Editing a minibinder against an Rrf2 family transcriptional regulator

The starting design is a 63-residue minibinder that lays two helices against an Rrf2 family transcriptional regulator from Ignavibacteriales. All the structures and binding outcomes here are computed, not measured.

Target sequence: MTLSKTTEYALRVLTLMASDTEKMYTSAYLHSKLKIPKKYLQRLLTDLSKNGLISSIQGRNGGFIFAKKIEKIYISDIIEAVEGFKKEPSCFFGFEKCALENPCAMHEVWSKSQHDLIKVLSSTRLVDLINKNLTN

Starting binder sequence: DEEEEIIRGFEEVMRLMEFAMRILERLAKSGDPEARRMLRRLEEHKREIERLFRELMRRFRSE

Here is the predicted structure of the unmutated complex.
Amino acid sequence: MTLSKTTEYALRVLTLMASDTEKMYTSAYLHSKLKIPKKYLQRLLTDLSKNGLISSIQGRNGGFIFAKKIEKIYISDIIEAVEGFKKEPSCFFGFEKCALENPCAMHEVWSKSQHDLIKVLSSTRLVDLINKNLTN
Amino acid sequence: DEEEEIIRGFEEVMRLMEFAMRILERLAKSGDPEARRMLRRLEEHKREIERLFRELMRRFRSE
Repeated sequence: MTLSKTTEYALRVLTLMASDTEKMYTSAYLHSKLKIPKKYLQRLLTDLSKNGLISSIQGRNGGFIFAKKIEKIYISDIIEAVEGFKKEPSCFFGFEKCALENPCAMHEVWSKSQHDLIKVLSSTRLVDLINKNLTN
Repeated sequence: DEEEEIIRGFEEVMRLMEFAMRILERLAKSGDPEARRMLRRLEEHKREIERLFRELMRRFRSE
């Protein structure tokens, strides 16, 4: 599983949009404000829209707005929308079977780590990153 | 080959762990004690994985 720059940019975009969920956000505004390269921005907005996290509103005063309540958006949902998210542990090296001579020690540490990683990303909401002291 | 895939897999794991640790750092700074505990756990896991990986690659290459 690779964590892309697009996922990091998607987090920044959604965090900004969460500061005022009634506002329409244009691609131009997001590019200007966040300094996200246009190619990543176009891709992430498309992916987030296709996966039901935001909606595109057409027209002169259109833009992007959340498609669901921000209290229901998890970090794993954002990763899934942009690049895919594995919710189940797998072998450290992605093999169906670990073929290394000493797989037990590595497998054990990775299995614990993977459970913790999945838990963090699946239980952390977008609003948890926007605590009450930061969201004014 | 197999060595390149193993190295690539390790690098991907490290990037994912670092990303999750950055999230936990933000939550811990906002006063979340559970996030602080999880951050320490991930730091320990990362160090142990790095140690085991280095030992594995040393054995894999020097045979």

Binder helix 1 follows a largely hydrophobic track. Its I6, F10 and V13 meet the target's aromatic F92, F93 and W110, its F19 sits among target L3, L11, I75 and L121, and its I23 and L27 reach target L129 and D128, respectively. Helix 2 lies along the target helix spanning A105 to V120, where binder R41 forms a salt bridge, and H45 a hydrogen bond, with target D116. Each trial edits the current lead, the best design up to that point, and is compared with it.

1. When R22Q is modeled, the stability of the complex is essentially unaffected. Neither the arginine nor the glutamine keeps a consistent contact with the target from this helix 1 position, so the charge appears to matter little. Binder S30 picks up target K132 without evident benefit, and the starting design remains the current lead.

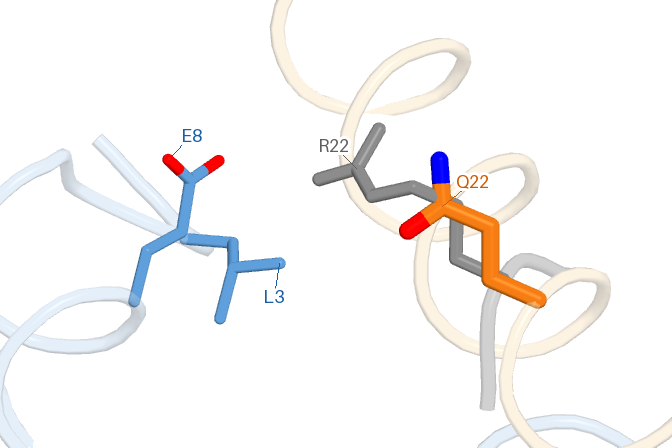
R22Q near target L3 and E8, with the old side chain in gray, the new one in orange and target residues in blue. Throughout, dashed lines are the polar contacts of just the one model drawn; the text follows the consensus of the predictions, so the two can differ.

2. Once L27R is in place, the binder is predicted to bind more tightly. The leucine, late in helix 1, rests against target D128, whereas the arginine hydrogen-bonds to target S123 and T124. A long side chain ending in a guanidinium group plausibly suits this polar patch better than a hydrocarbon does. Binder M38 also gains target K119, and L27R is carried forward.

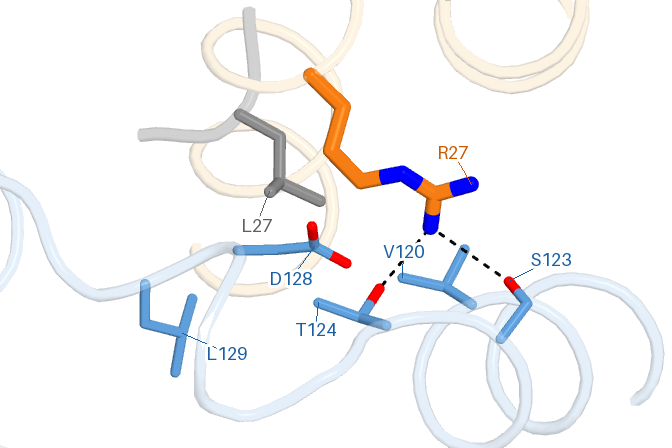
L27R with target V120, S123, T124, D128 and L129.

3. When L16M/E48Y/R59Y is introduced, the predicted complex is far weaker. In the current lead, binder L16 lies against target M1, T2 and L117, E48 meets target V109, and R59 forms a salt bridge with target E101. The variant cannot be placed reliably on the target, so there are no new contacts to interpret and no single edit to blame. All three are dropped.

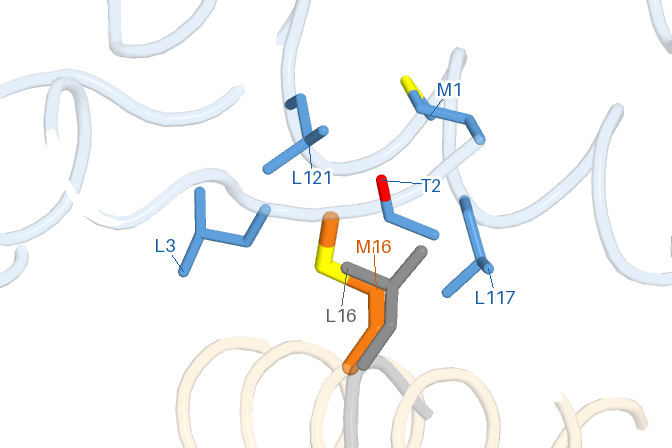
L16M with target M1, T2, L3, L117 and L121.

4. Applied to the current lead, R26Y/M38H/F53S disfavors binding in the model. Tyrosine at binder position 26 loses the arginine's hydrogen bond to target N131. On helix 2, histidine at 38 keeps target K119 but gives up V120, while position 53 only grazes the target with either side chain. Any of the three could contribute to the loss, and none is kept.

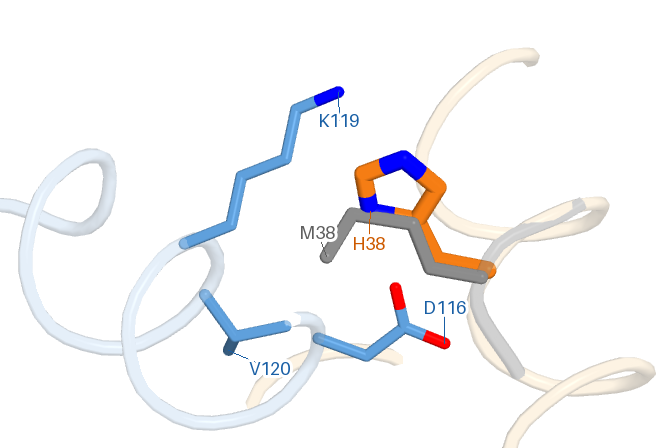
M38H with target D116, K119 and V120.

5. With F10K, the binder is expected to hold the target about as firmly. The helix 1 phenylalanine leans on target F92, and the lysine merely brushes it. Losing an aromatic contact so cheaply suggests that this one bears little of the load. The current lead stands.

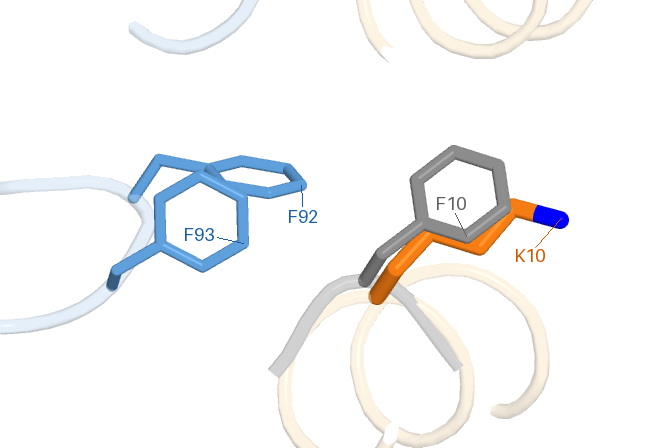
F10K beside target F92 and F93.

6. When I23L is modeled, the complex is stabilized. Both isomers sit against target V120, T124 and L129, but nearby on helix 1, binder R26 now settles against target L129, and R27 against target T124 and D128. Moving the side chain's branch one carbon outward may let this stretch of helix seat more closely. I23L joins L27R in the current lead.

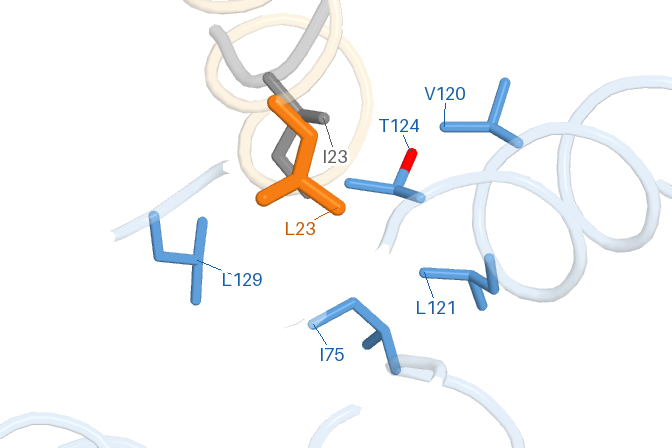
I23L among target I75, V120, L121, T124 and L129.

7. Once H45T is made, the binder is predicted to bind more loosely. The helix 2 histidine lies across target K112 and S113 and hydrogen-bonds to D116. Threonine only skims target V109 and S113, and binder I49 loses target M106. The short, branched side chain probably cannot span the gap between the helices, and the edit is discarded.

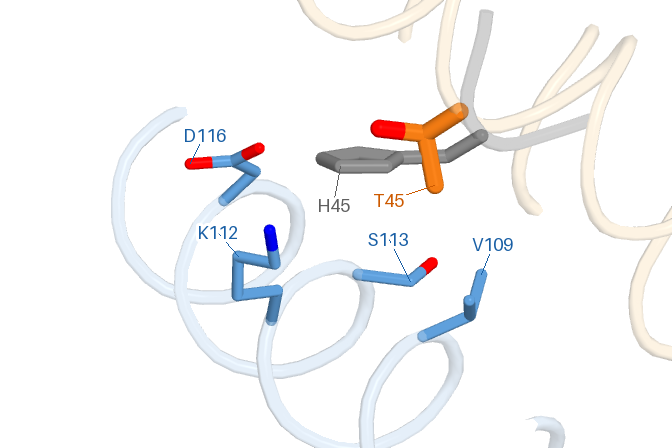
H45T opposite target V109, K112, S113 and D116.

8. When E5M is introduced, the computed binding is little different. The glutamate, near the start of helix 1, has no lasting partner on the target, while the methionine reaches target F95. Methionine is a reasonable match for an aromatic ring, but this contact may be too peripheral to count. The current lead keeps E5.

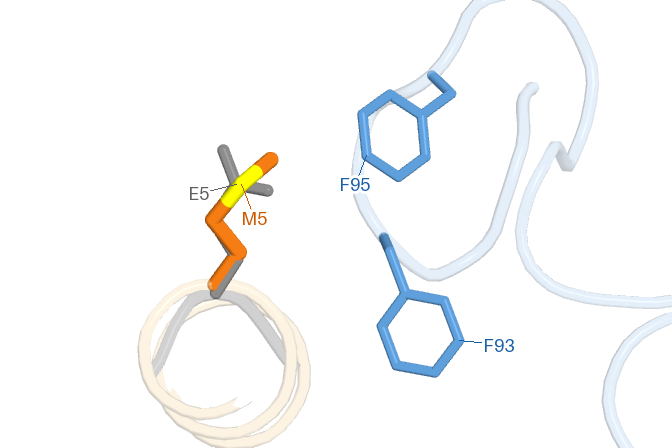
E5M near target F93 and F95.

9. Applied to the current lead, L24Y/L42I/L56F is predicted to disfavor binding. Tyrosine at 24 keeps target V120 and hydrogen-bonds to S123, while binder R27 loses its own bond to that serine and R26 lets go of target L129. On helix 2, isoleucine at 42 loses target L117, and phenylalanine at 56 meets target F93 in place of F95. Competition for S123 or poorer packing at L117 could outweigh gains such as binder I49 reaching target W110, but the effects cannot be separated. The set is dropped.

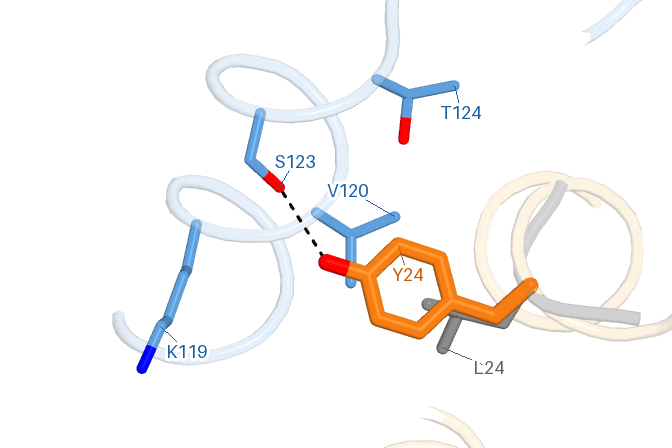
L24Y with target K119, V120, S123 and T124.

10. With E12A, the modeled binder holds the target about as firmly as before. Alanine touches target T2 from helix 1 as the glutamate does, so the carboxylate seems dispensable. The hydrogen bond from binder H45 to target D116 also disappears without clear cost. The edit is not retained.

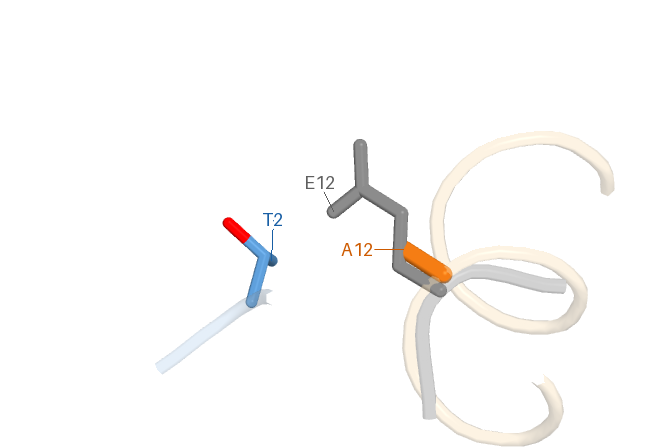
E12A beside target T2.

11. When R27K is modeled, the complex is destabilized. Arginine hydrogen-bonds to target S123 and T124 and lies against D128, whereas lysine makes only glancing contact with S123 and T124. Since both carry a positive charge, the advantage probably comes from arginine's reach and its broad array of hydrogen-bond donors. R27 stays.

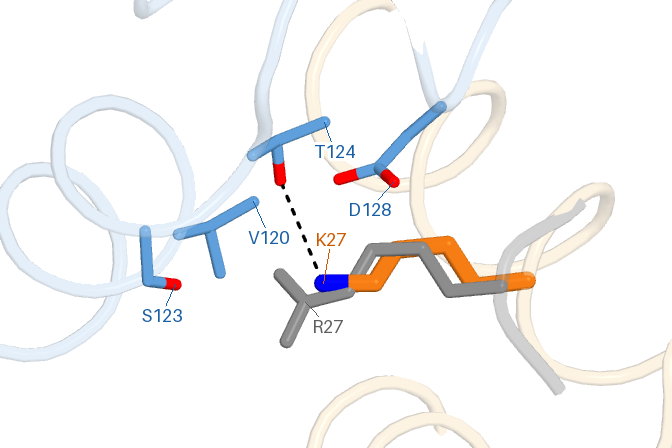
R27K with target V120, S123, T124 and D128.

12. Once R27H is in place, the binder is expected to bind more loosely. Histidine rests against target D128, much as the original leucine does, without the hydrogen bonds to S123 and T124. Binder I49 also loses target M106. Polarity alone appears insufficient at position 27, and the current lead keeps its arginine.

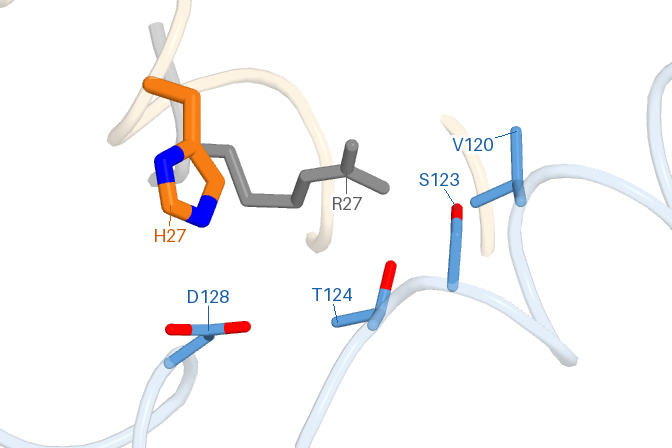
R27H with target V120, S123, T124 and D128.

13. When H45K is introduced, the predicted complex is about as tight. Lysine gives up target K112, keeps S113 and replaces the hydrogen bond to D116 with a salt bridge. Unlike threonine, it seems long enough to do the histidine's job, although the charge pair brings no net gain. The current lead is unchanged.

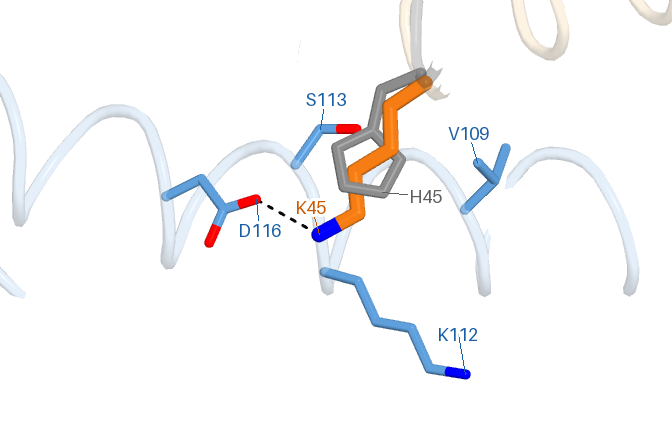
H45K opposite target V109, K112, S113 and D116.

14. Applied to the current lead, I6M is neutral for computed binding. Early in helix 1, the isoleucine touches G94 and F95 in a target loop, while the methionine turns to F93, which binder F53 now meets as well. Binder H45 moves its hydrogen bond from target D116 to S113. These look like even exchanges, and the current lead stands.

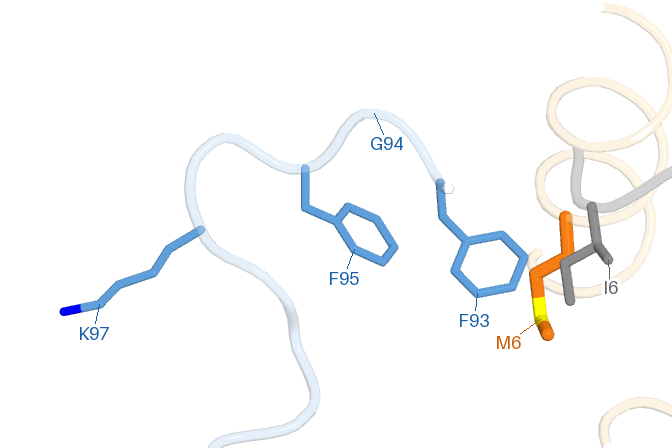
I6M with target F93, G94, F95 and K97.

15. With I49K, the binder is predicted to hold the target far less firmly. The helix 2 isoleucine covers target M106 and V109. Lysine leaves both, lying against target W110 and hydrogen-bonding to S113, while binder E48 loses target V109 and L52 loses target A105. Forcing a charge into this hydrophobic patch probably costs much more than the hydrogen bond returns. The edit is rejected.

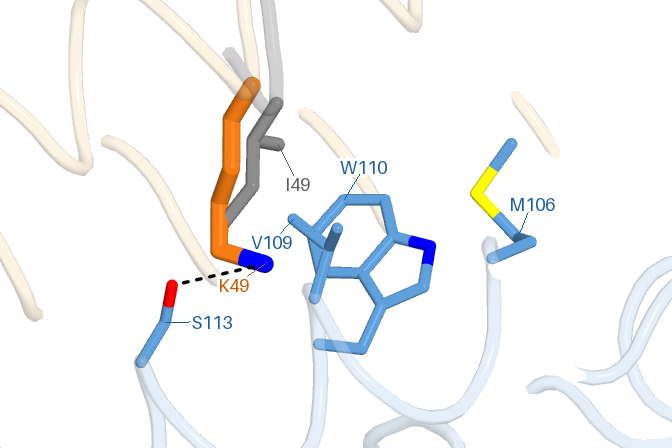
I49K among target M106, V109, W110 and S113.

16. When L52K is modeled, the stability of the complex is largely unaffected. One turn along from position 49, this lysine keeps the leucine's contacts with target M106 and V109 and loses A105. Presumably its aliphatic stem can lie on the patch while the amine stays in solvent. The current lead retains L52.

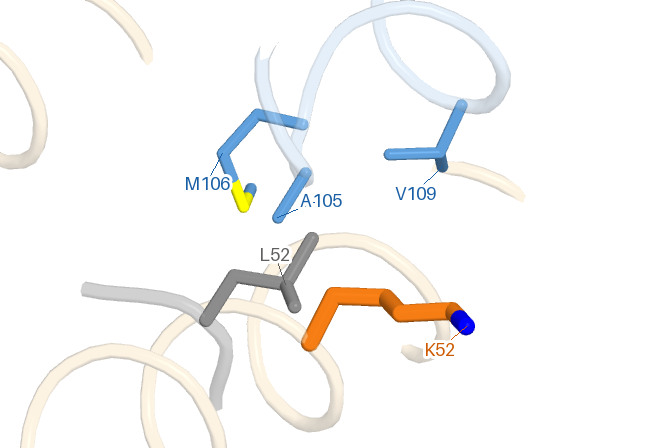
L52K with target A105, M106 and V109.

17. Once I6M/G9A/R26I is made, the binder is predicted to bind more tightly. Methionine at 6 shifts from target G94 and F95 to F93, and alanine at 9 meets the same ring, where glycine has no stable contact. Isoleucine at 26 gives up a hydrogen bond to the backbone of target L129 but nestles against L129 and K132. Binder F53 also gains target M106, and H45 bonds to target S113. Since I6M alone is neutral, the gain probably involves the helix-favoring alanine, the nonpolar isoleucine or a combination of the edits. All three are carried forward.

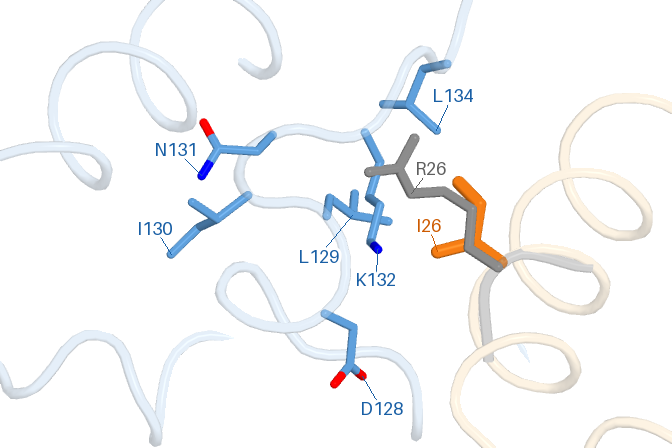
R26I near target D128, L129, N131, K132 and L134.

18. When H45Q is introduced, the modeled complex is about equally tight. Glutamine loses the histidine's contacts with target V109 and K112, but keeps the hydrogen bond to S113 and adds one to D116. Taken with lysine and threonine, this suggests that position 45 needs polar reach more than a ring. H45 stays.

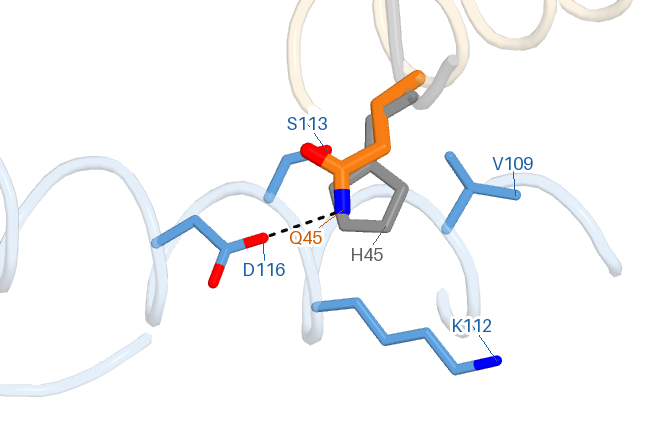
H45Q opposite target V109, K112, S113 and D116.

19. Applied to the current lead, V13A leaves predicted binding about the same. Alanine still touches target F92 and W110 from helix 1. Binder M17 now reaches W110 too, perhaps making up for the smaller side chain, while F53 loses target M106. The edit is not taken up.

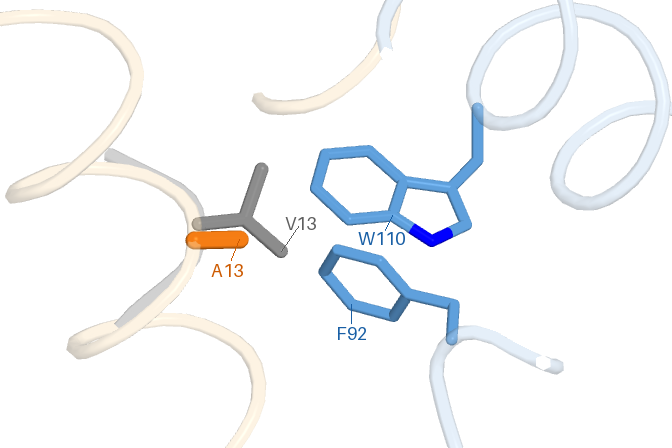
V13A beside target F92 and W110.

The best design overall comes from trial 17 and carries I6M/G9A/I23L/R26I/L27R. Its predicted binding is far better than that of the starting design, and its interface is modeled with confidence.

Final binder sequence: DEEEEMIRAFEEVMRLMEFAMRLLEIRAKSGDPEARRMLRRLEEHKREIERLFRELMRRFRSE

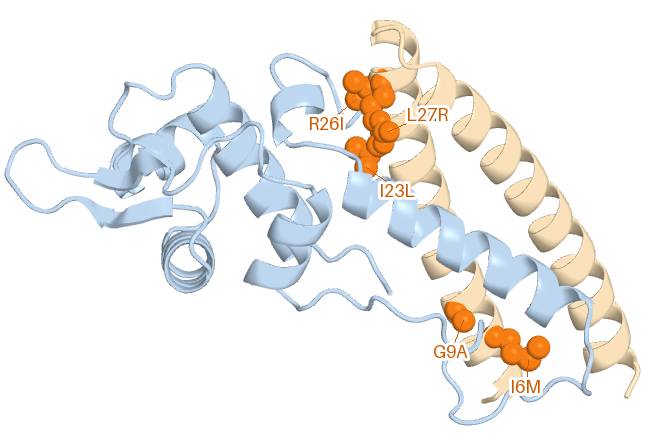
The whole final complex, with the target in pale blue, the binder in pale orange and the side chains that differ from the start as orange spheres.

For this target, the predictions favor a long hydrophobic face with polar side chains of sufficient reach along its border. On helix 1, binder M6 and A9 cover target F93, L16 and M17 meet target L117, F19 occupies the pocket of target L3, L11, I75 and L121, and I26 rests on target L129 and K132. Support for these comes from contacts and combined edits, so their individual worth is uncertain. The clearest single gains are leucine at 23, against target V120, T124 and L129, and arginine at 27, hydrogen-bonded to target S123 and T124.

On helix 2, the predictions favor a hydrophobic residue at 49, over target M106 and V109, and histidine, lysine or glutamine at 45, within reach of target S113 and D116. Binder positions 5, 10, 12, 13, 22 and 52 tolerate the substitutions tried without gaining from them. The edits to avoid are lysine or histidine at 27, a side chain as short as threonine at 45 and, above all among single edits, lysine at 49. The combinations that alter binder L16, M38 or L42 also fare worse, though the cost cannot be assigned to those positions alone.